How an 80-residue minibinder sits on ElaA, mutation by mutation

The target is Protein ElaA, and the starting design is a helical minibinder of 80 residues. Its first helix does most of the touching. Near its start, Glu4 lies by the target's Lys89 and His92, while Phe7 fills a greasy patch made by Val79, Val81, Gly91, Leu119 and Phe122. Midway along, Gln10 hydrogen-bonds to the target's Gln33, and Ile13 rests on Tyr118. The second helix adds Ile31 and Ala35 against Pro141, plus Ala39 against Tyr118.

Every structure here, and every gain, loss or tie, is a computational estimate, not a laboratory measurement. Each candidate is compared with the parent, the best design so far.

Target sequence: MNLEWKIKRFEALSTKELYDLLQLRAEVFIVEQNCVYQDIDGKDEKALHLIGEDNGEIVAYARLFKPHDYFEQASIGRVVVKEHSRSKKLGHILMREAIQVIKSHFDQRKITISAQLYLKKFYESHGFIQTSEMYLEDDIPHIEMRKE
Starting design: DPAEWLFENQPRIVRLMRQIARALNLGPERIGRLAEALANLSPRKDSLEVQSDIAEALGADDARERAIIRRFVEAFVAEQ

Folding the sequences together gives this model.
């Protein structure tokens, strides 16, 4: 794998880059999950987009928010890796990169996320701690978690 | 790494959870317990162990409920 990272504001995305990242999100969150919901939720315009590419193909993605753009603290959402790139620890690599970008681009260490409950241990391995009771989001159990 | 495996299989696990929740008409508390059981999935658990964990978490003693759980878990394991 020859992984390259791009970090772009919404306005700096080419039409092709925007199409490809939205296609990856739809493939995983809607098609593979068999889950109908409004993934394009009007918040992509204010996000910083973290895109991982392998030889020009998008294989990893997250969207990053400054404090007060989504949560009071900086936040990470839409954390996704492409199906054929799984089993290469790309999820962990993506999370480490997202945390570093928040530090380097937003000058923030504190991060709040809305995490699917069953992935609690995955996010705990990156220093997140549960800070809320379980709640449902699109009928999927979630917890708020925070990294200091 | 079990945590990595769970992340890597996110879409399939979410699909399994939603299939069971819908077929059994689960309310929020039982969906939460289902998610907690799924948090303990690993590639080392076989189909019967996964079925047992889910049935226990849901308190599913009814043969109809167990058959529904079996059907979706068997399909989930077969996709690996």
């Amino acid at each position: 794998m020859n992984l390259e990272w791009k970090i772009k504001r919404f306005e700096a995305l080419s039409t092709k880059e925007l199409y490809d990242l939205l296609q990856l999100r739809a493939e995983v969150f809607i098609v593979e999950q068999n889950c109908v919901y409004q993934d394009i939720d009007g918040k992509d315009e204010k996000a910083l987009h973290l895109i991982g590419e392998d030889n020009g193909e998008i294989v990893a993605y997250a969207r990053l928010f400054k404090p007060h753009d989504y949560f009071e603290q900086a936040s990470i959402g839409r954390v996704v890796v492409k199906e054929h790139s799984r089993s290469k620890k790309l999820g962990h690599i993506l999370m480490r990169e997202a945390i570093q970008v928040i530090k380097s681009h937003f000058d923030q260490r504190k991060i709040t996320i809305s995490a699917q409950l069953y992935l609690k241990k995955f996010y705990e391995s990156h220093g997140f701690i549960q800070t809320s009771e379980m709640y449902l989001e699109d009928d999927i159990p979630h917890i708020e978690m925070r990294k200091e | 790494d079990p945590a990595e495996w769970l992340f890597e299989n996110q879409p399939r696990i979410v699909r399994l959870m939603r299939q069971i929740a819908r077929a059994l008409n689960l309310g929020p508390e039982r969906i939460g317990r289902l998610a907690e059981a799924l948090a303990n999935l690993s590639p080392r658990k076989d189909s019967l162990e996964v079925q047992s964990d889910i049935a226990e978490a849901l308190g599913a003693d009814d043969a109809r409920e167990r058959a529904i759980i079996r059907r979706f878990v068997e399909a989930f394991v077969a996709e690996q």

What do Leu6Ile and Ile13Met do together? Both parent residues sit on helix 1 and rest against the target's Tyr118.

Result: predicted affinity falls, and the parent is kept. Ile6 and Met13 now only graze Tyr118. Both new side chains are still hydrophobic, so the likely problem is shape: neither seems to fill the space beside the tyrosine as well.

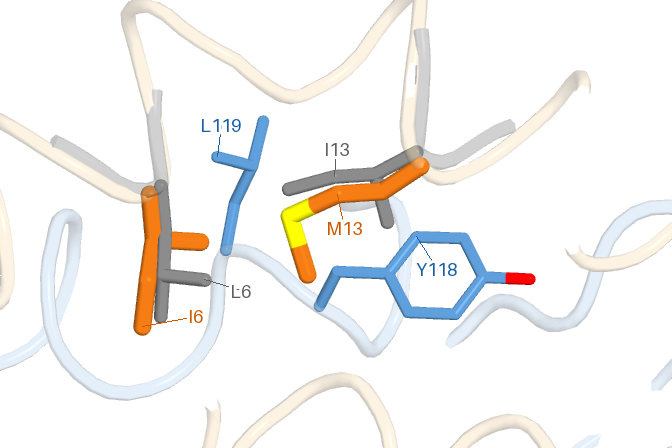
Close-up of Leu6Ile and Ile13Met near target residues Tyr118 and Leu119, with the old side chains gray, the new ones orange and the target blue. These views use one predicted model apiece and draw its polar contacts as dashes; only those that persist from model to model count as bonds in the text.

What if Asp1Asn, Gln10Leu and Ala39Asn are combined? Asp1 hydrogen-bonds to the target's His92, Gln10 bonds to Gln33 and also touches Tyr118 and Leu119, and Ala39 touches Tyr118.

Result: the candidate scores far below the parent, which stays. Leu10 still touches Tyr118 and Leu119 and reaches Gln116, but it cannot replace the hydrogen bond to Gln33. Asn1 loses His92 as well. Lost polar contacts probably contribute, though the three mutations can't be separated.

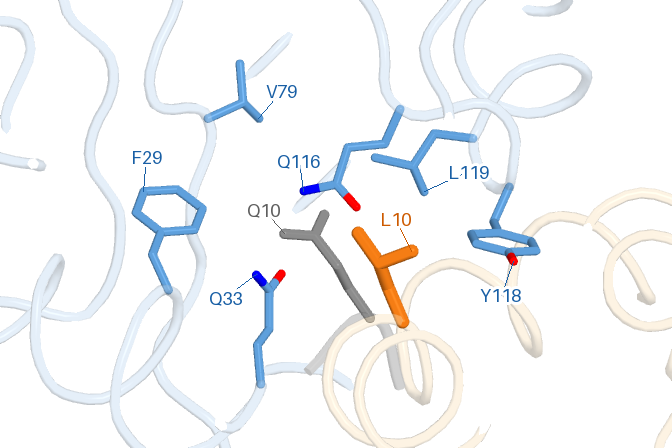
Close-up of Gln10Leu with target residues Phe29, Gln33, Val79, Gln116, Tyr118 and Leu119.

How does the design respond to Phe7Ile with Arg12Lys? Phe7 occupies the greasy patch described above, and Arg12 has no lasting contact with the target.

Result: predicted affinity rises, and this candidate becomes the new parent. Ile7 touches fewer residues, keeping Val81, Leu119 and Phe122, while Lys12 forms a salt bridge with the target's Glu83. That pairing of opposite charges may help, but the contacts don't show which mutation matters.

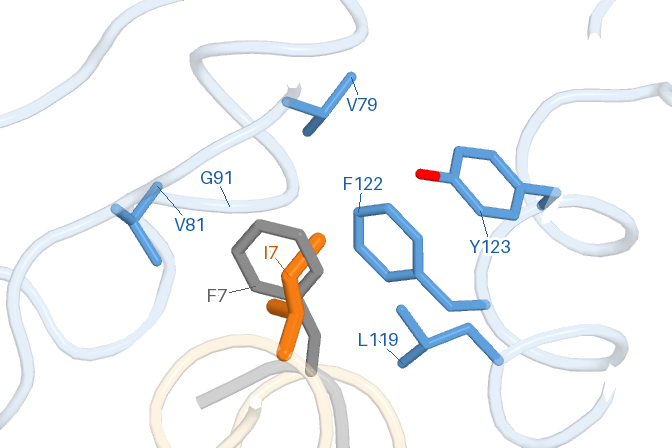
Close-up of Phe7Ile with target residues Val79, Val81, Gly91, Leu119, Phe122 and Tyr123.

Can the same patch take a charge? This candidate carries Ile7Glu, Ala35Val and Glu36Tyr. Ile7 touches the target's Val81, Leu119 and Phe122, Ala35 touches Leu117 and Pro141, and Glu36 just brushes Leu117.

Result: it is predicted to weaken binding severely, so the parent stands. Glu7 keeps only Phe122. Val35 adds Tyr118 to its contacts, and Tyr36 finds nothing lasting. A charged side chain is a poor match for a hydrophobic patch, which is a plausible main cause, though not an isolated one.

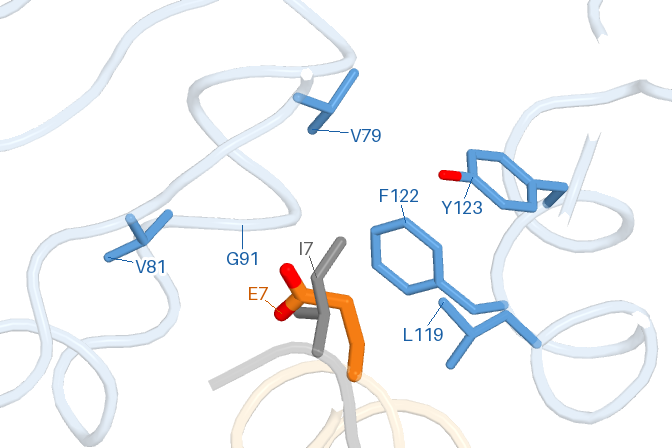
Close-up of Ile7Glu with target residues Val79, Val81, Gly91, Leu119, Phe122 and Tyr123.

What follows from Gln10Ser, Val14Lys and Glu36Tyr? Gln10 bonds to the target's Gln33 and touches Tyr118, Val14 rests on Gln33 and Ile140, and Glu36 brushes Leu117.

Result: predicted affinity drops sharply, and the parent is retained. Ser10 bonds to Tyr118 instead of Gln33, Lys14 keeps its neighbors and adds Tyr118, and Tyr36 settles on Leu117. Elsewhere, Leu6 loses Tyr118. Serine's shorter side chain may explain the lost Gln33 bond, but the blame is shared among three mutations.

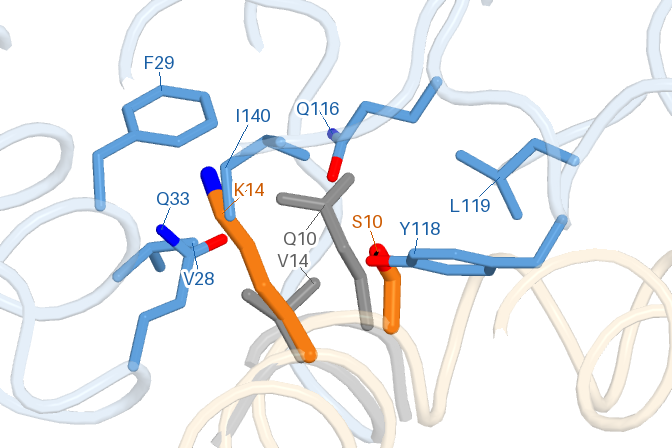
Close-up of Gln10Ser and Val14Lys with target residues Val28, Phe29, Gln33, Gln116, Tyr118, Leu119 and Ile140.

Does trimming matter in Ile13Val with Asn40Ser? Ile13 rests on the target's Tyr118, and Asn40, on helix 2, comes only loosely near Lys121.

Result: predicted affinity is essentially unchanged, and the parent carries on. Val13 still rests on Tyr118, while Ser40 makes no lasting contact. Valine is only slightly smaller than isoleucine and just as greasy, which probably explains the tolerance.

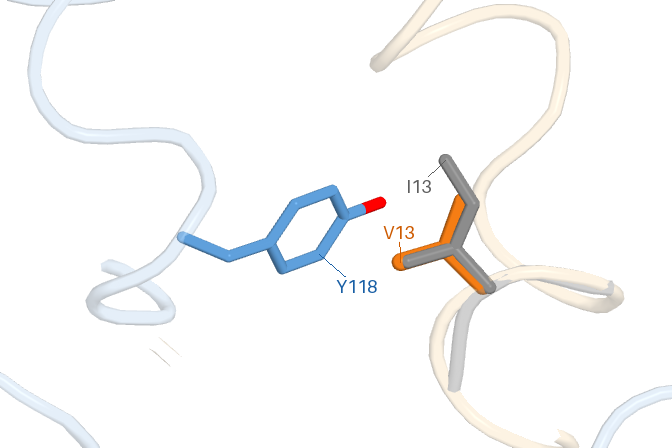
Close-up of Ile13Val with target residue Tyr118.

What about Ile7Met, Pro11Arg and Val14Pro? Ile7 sits in the greasy patch, Pro11 touches the target's Val28 and Glu32, and Val14 touches Gln33 and Ile140.

Result: the candidate scores far below the parent and is dropped. This happens even though Arg11 gains a salt bridge with Glu83 and Met7 stays in the patch. Pro14 swaps Ile140 for Tyr118, and Leu6 loses Tyr118. Proline tends to disrupt the middle of a helix, so Val14Pro is a reasonable suspect, but not a proven one.

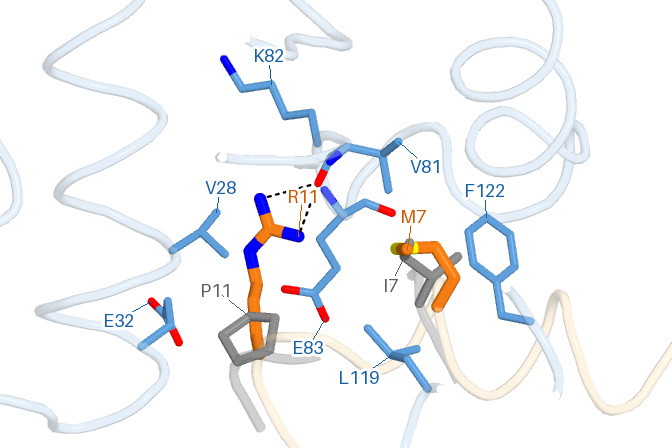
Close-up of Pro11Arg and Ile7Met with target residues Val28, Glu32, Val81, Lys82, Glu83, Leu119 and Phe122.

Is a shorter acid enough? The mutations are Glu4Asp, Asn9Asp and Ile13Leu. Glu4 touches the target's Lys88, Lys89, Leu90 and His92, and its side chain bonds to the backbone of Leu90, Gly91 and His92. Asn9 barely reaches Glu83, and Ile13 rests on Tyr118.

Result: predicted affinity decreases by a large margin, leaving the parent in place. Asp4 touches only Lys121, Asp9 nothing lasting, and Leu13 still Tyr118. Aspartate keeps the charge but is shorter, which may be why the backbone bonds vanish.

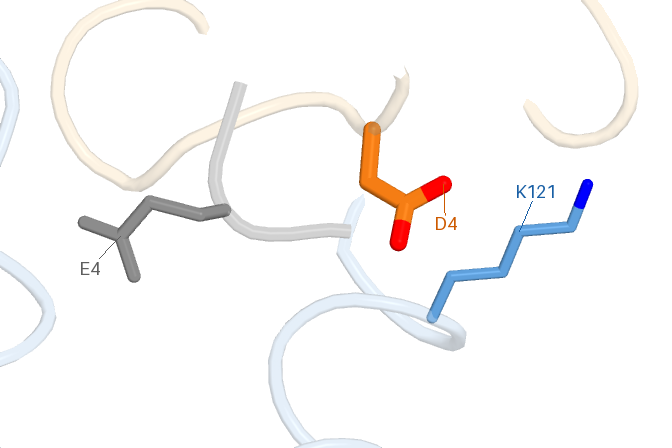
Close-up of Glu4Asp, the old binder laid onto the new pose, with target residue Lys121.

Does the patch accept an aromatic ring again? Here Ile7Phe joins Pro11Gly and Ile31Arg. Ile7 touches the target's Val81, Leu119 and Phe122, Pro11 touches Val28 and Glu32, and Ile31 touches Leu136 and Pro141.

Result: there is no real change in predicted affinity, and the parent remains. Phe7 spreads over more of the patch, Arg31 adds a bond to the backbone of Asp139, and Gly11 makes only faint contact. These gains and losses may cancel out.

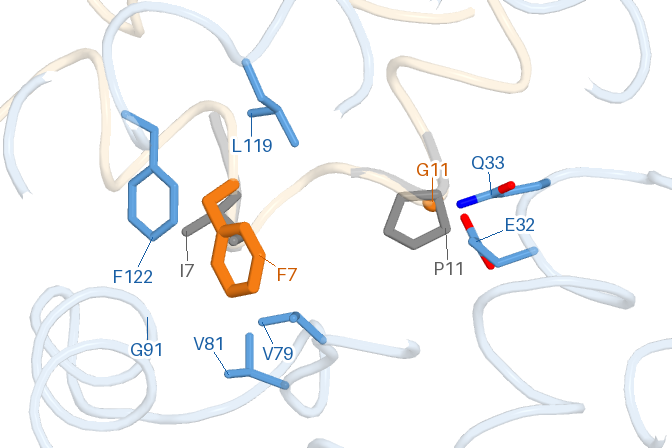
Close-up of Ile7Phe and Pro11Gly with target residues Glu32, Gln33, Val79, Val81, Gly91, Leu119 and Phe122.

Is Glu4's charge essential? This candidate has Glu4Gln, Pro11Gly and Ala23Gly. Glu4 holds the target's 88–92 loop as before, Pro11 touches Val28 and Glu32, and Ala23 touches nothing lasting.

Result: it scores level with the parent, which is kept. Gln4 still bonds to the backbone of Leu90 and Gly91, losing only His92. Glutamine matches glutamate in length and stays polar, so reach may count for more than charge here.

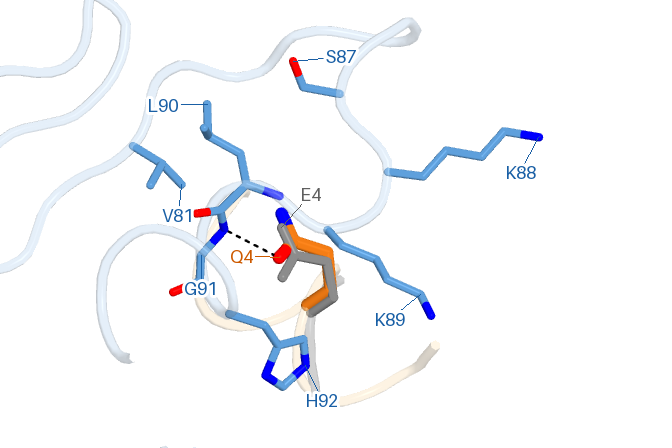
Close-up of Glu4Gln with target residues Val81, Ser87, Lys88, Lys89, Leu90, Gly91 and His92.

What do Ile13Phe, Glu36Leu and Leu38Arg bring? Ile13 rests on the target's Tyr118, while Glu36 and Leu38 make only faint contact with Leu117 and Tyr118 respectively.

Result: a steep fall in predicted affinity, so the parent stays. Phe13 loses Tyr118 altogether, Leu36 settles on Leu117, and Arg38 touches nothing lasting. Phenylalanine may simply be too bulky for the space isoleucine fills, although the other two mutations could share the cost.

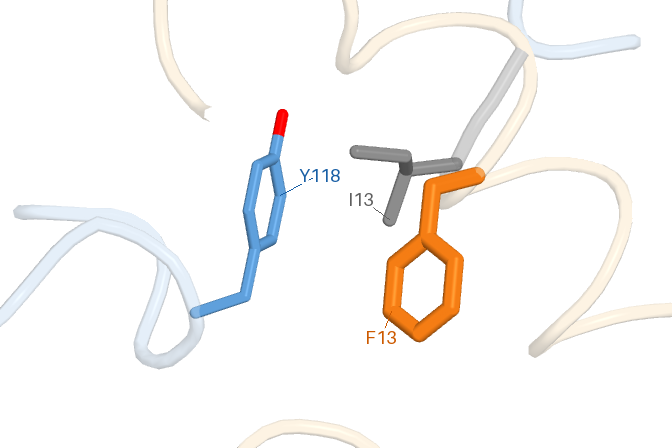
Close-up of Ile13Phe with target residue Tyr118.

How do Ala3Leu, Ile31Gln and Ala39Gly perform? Ala3 touches the target's Phe122, Ile31 touches Leu136 and Pro141, and Ala39 touches Tyr118.

Result: this set is predicted to strengthen binding, and it becomes the new parent. Leu3 covers both Lys121 and Phe122, Gln31 keeps Leu136 only, and Gly39 hardly meets Tyr118. Asn40 also gains a hydrogen bond to Lys121. Leucine's larger greasy surface beside Phe122 is a likely contributor, though the three mutations arrive together.

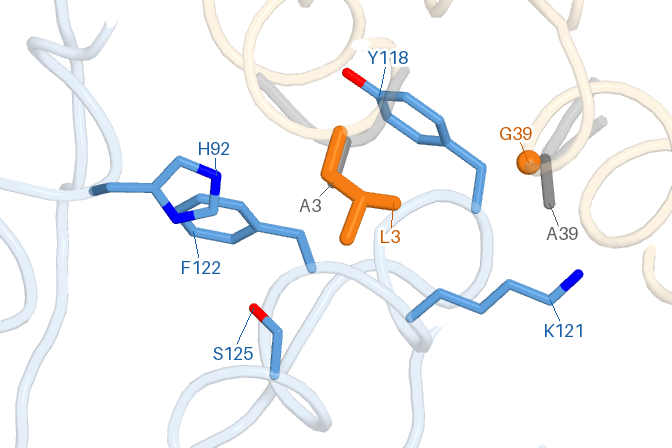
Close-up of Ala3Leu and Ala39Gly with target residues His92, Tyr118, Lys121, Phe122 and Ser125.

Can position 4 carry the opposite charge? The mutations are Glu4Lys, Arg18Gln and Gly32Ala. Glu4 grips the target's 88–92 loop, Arg18 touches Cys35 and Ile140, and Gly32 lies loosely near Leu117, Met134 and Pro141.

Result: predicted affinity falls, and the parent is unchanged. Lys4 keeps only Lys89, Gln18 bonds to the backbone of Asp139, and Ala32 touches Met134. A positive charge next to the target's Lys88 and Lys89 should be repelled, which fits the lost contacts.

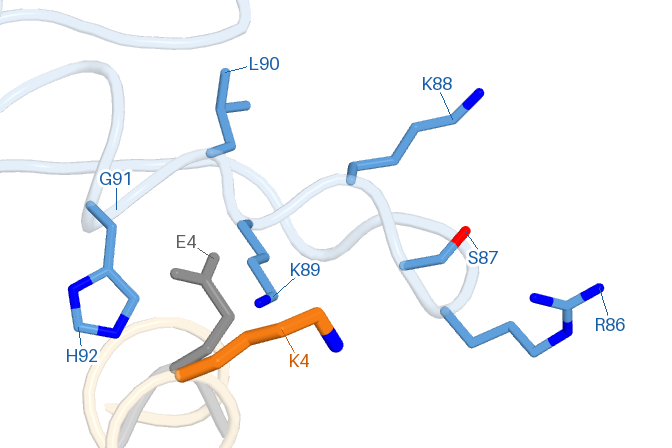
Close-up of Glu4Lys with target residues Arg86, Ser87, Lys88, Lys89, Leu90, Gly91 and His92.

What if Gln10Phe is paired with Ile13Leu and Glu36Asp? Gln10 bonds to the target's Gln33 and touches Tyr118, Ile13 rests on Tyr118, and Glu36 now touches Leu117.

Result: the candidate lands far below the parent, which holds its place. Phe10 reaches Val28, Phe29, Gln116 and Leu119 but gives up the Gln33 bond. Leu13 has no lasting contact, Asp36 barely any, and Leu6 also loses Tyr118. Phenylalanine's side chain cannot hydrogen-bond to Gln33, which may be part of the cost.

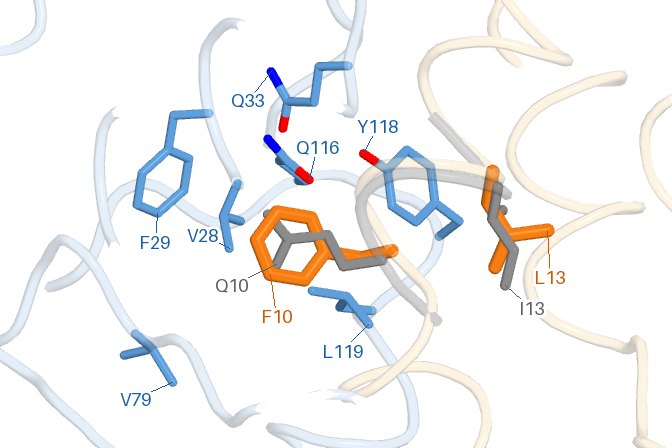
Close-up of Gln10Phe and Ile13Leu with target residues Val28, Phe29, Gln33, Val79, Gln116, Tyr118 and Leu119.

Do larger side chains help in Glu8Met, Pro11Tyr and Pro28Ile? Glu8 touches the target's Val81, Pro11 touches Val28 and Glu32, and Pro28 touches Leu136.

Result: it is predicted to weaken binding, so the parent is kept. Yet Met8 adds Glu83, Tyr11 keeps both neighbors, and Ile28 adds Met134. Gln10 does trade its Gln33 bond for others, but the contacts alone don't explain the drop.

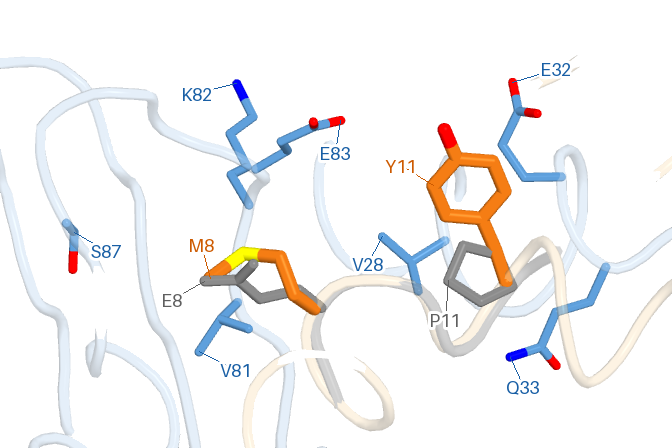
Close-up of Glu8Met and Pro11Tyr with target residues Val28, Glu32, Gln33, Val81, Lys82, Glu83 and Ser87.

How much rides on the salt bridge at position 12? This candidate pairs Lys12Ala with Gly32Gln. Lys12 bridges to the target's Glu83, and Gly32 sits loosely near Leu117, Met134 and Pro141.

Result: predicted affinity holds steady, and the parent remains. Ala12 touches nothing lasting, while Gln32 rests on Leu117 and Met134. Either the salt bridge adds little, or the new contacts at position 32 make up for it.

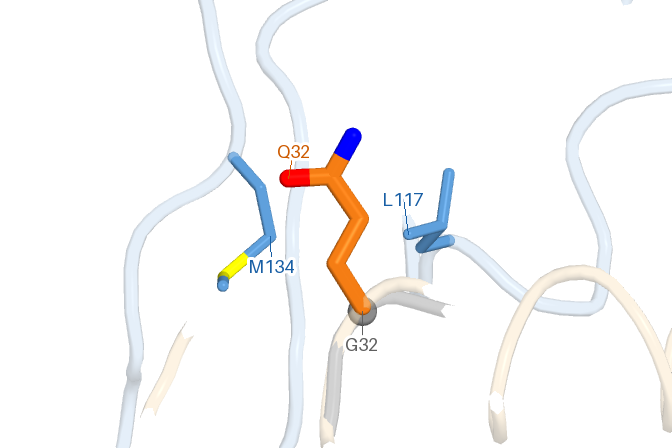
Close-up of Gly32Gln with target residues Leu117 and Met134.

Does a longer positive side chain do better at position 4? Glu4Arg comes with Leu38Thr. Glu4 holds the target's 88–92 loop, and Leu38 just brushes Tyr118.

Result: the candidate scores below the parent, which stands. Arg4 bonds to the backbone of Lys88 but loses Lys89, Leu90, Gly91 and His92. Thr38 is as marginal as Leu38 was. Charge repulsion from the neighboring lysines again offers a plausible reason.

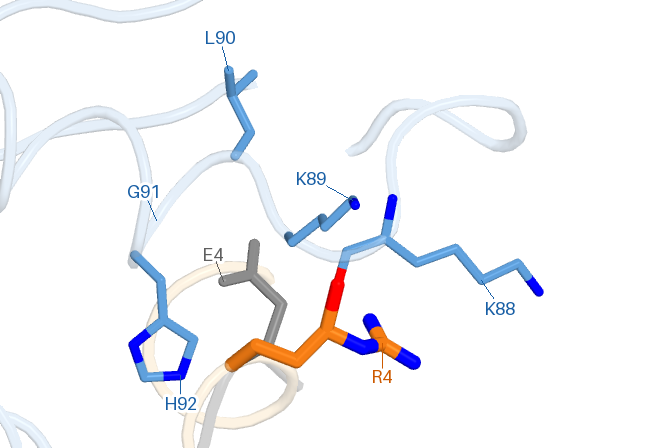
Close-up of Glu4Arg with target residues Lys88, Lys89, Leu90, Gly91 and His92.

The best design overall is therefore the parent that gained Ala3Leu, Ile31Gln and Ala39Gly on top of Phe7Ile and Arg12Lys. Its predicted affinity is far above that of the starting design.

Final design: DPLEWLIENQPKIVRLMRQIARALNLGPERQGRLAEALGNLSPRKDSLEVQSDIAEALGADDARERAIIRRFVEAFVAEQ

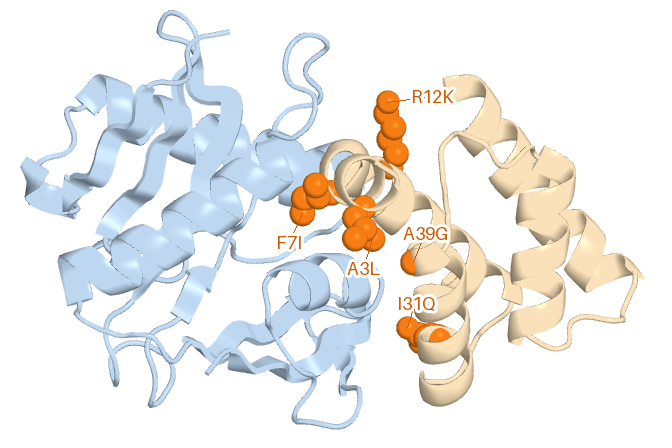
The whole final complex, with the target pale blue, the binder pale orange, and the side chains that differ from the start shown as orange spheres.

What does ElaA want from this binder? The predictions favor a first helix that alternates polar grip with modest greasy contacts. Position 4 calls for a polar side chain of glutamate's length that bonds to the backbone of the 88–92 loop: glutamine holds level, while sets with aspartate, lysine or arginine all fall. Position 7 needs a hydrophobic residue against Val81, Leu119 and Phe122. Isoleucine and phenylalanine both appear in good company there, and the set with glutamate fails badly. Leucine at position 3 looks useful beside Phe122.

Position 10 favors glutamine, bonded to Gln33, since every set replacing it drops sharply. Position 13 favors isoleucine or valine against Tyr118, and sets with methionine, leucine or phenylalanine all lose. At position 14, valine is the safer choice over lysine or proline. The Lys12 salt bridge appears optional. Since nearly all these mutations were tested in groups, these preferences are leads, not settled rules. What to avoid is clearer: positive charge beside Lys88 and Lys89, a charge in the greasy patch, and extra bulk added only to gain contacts.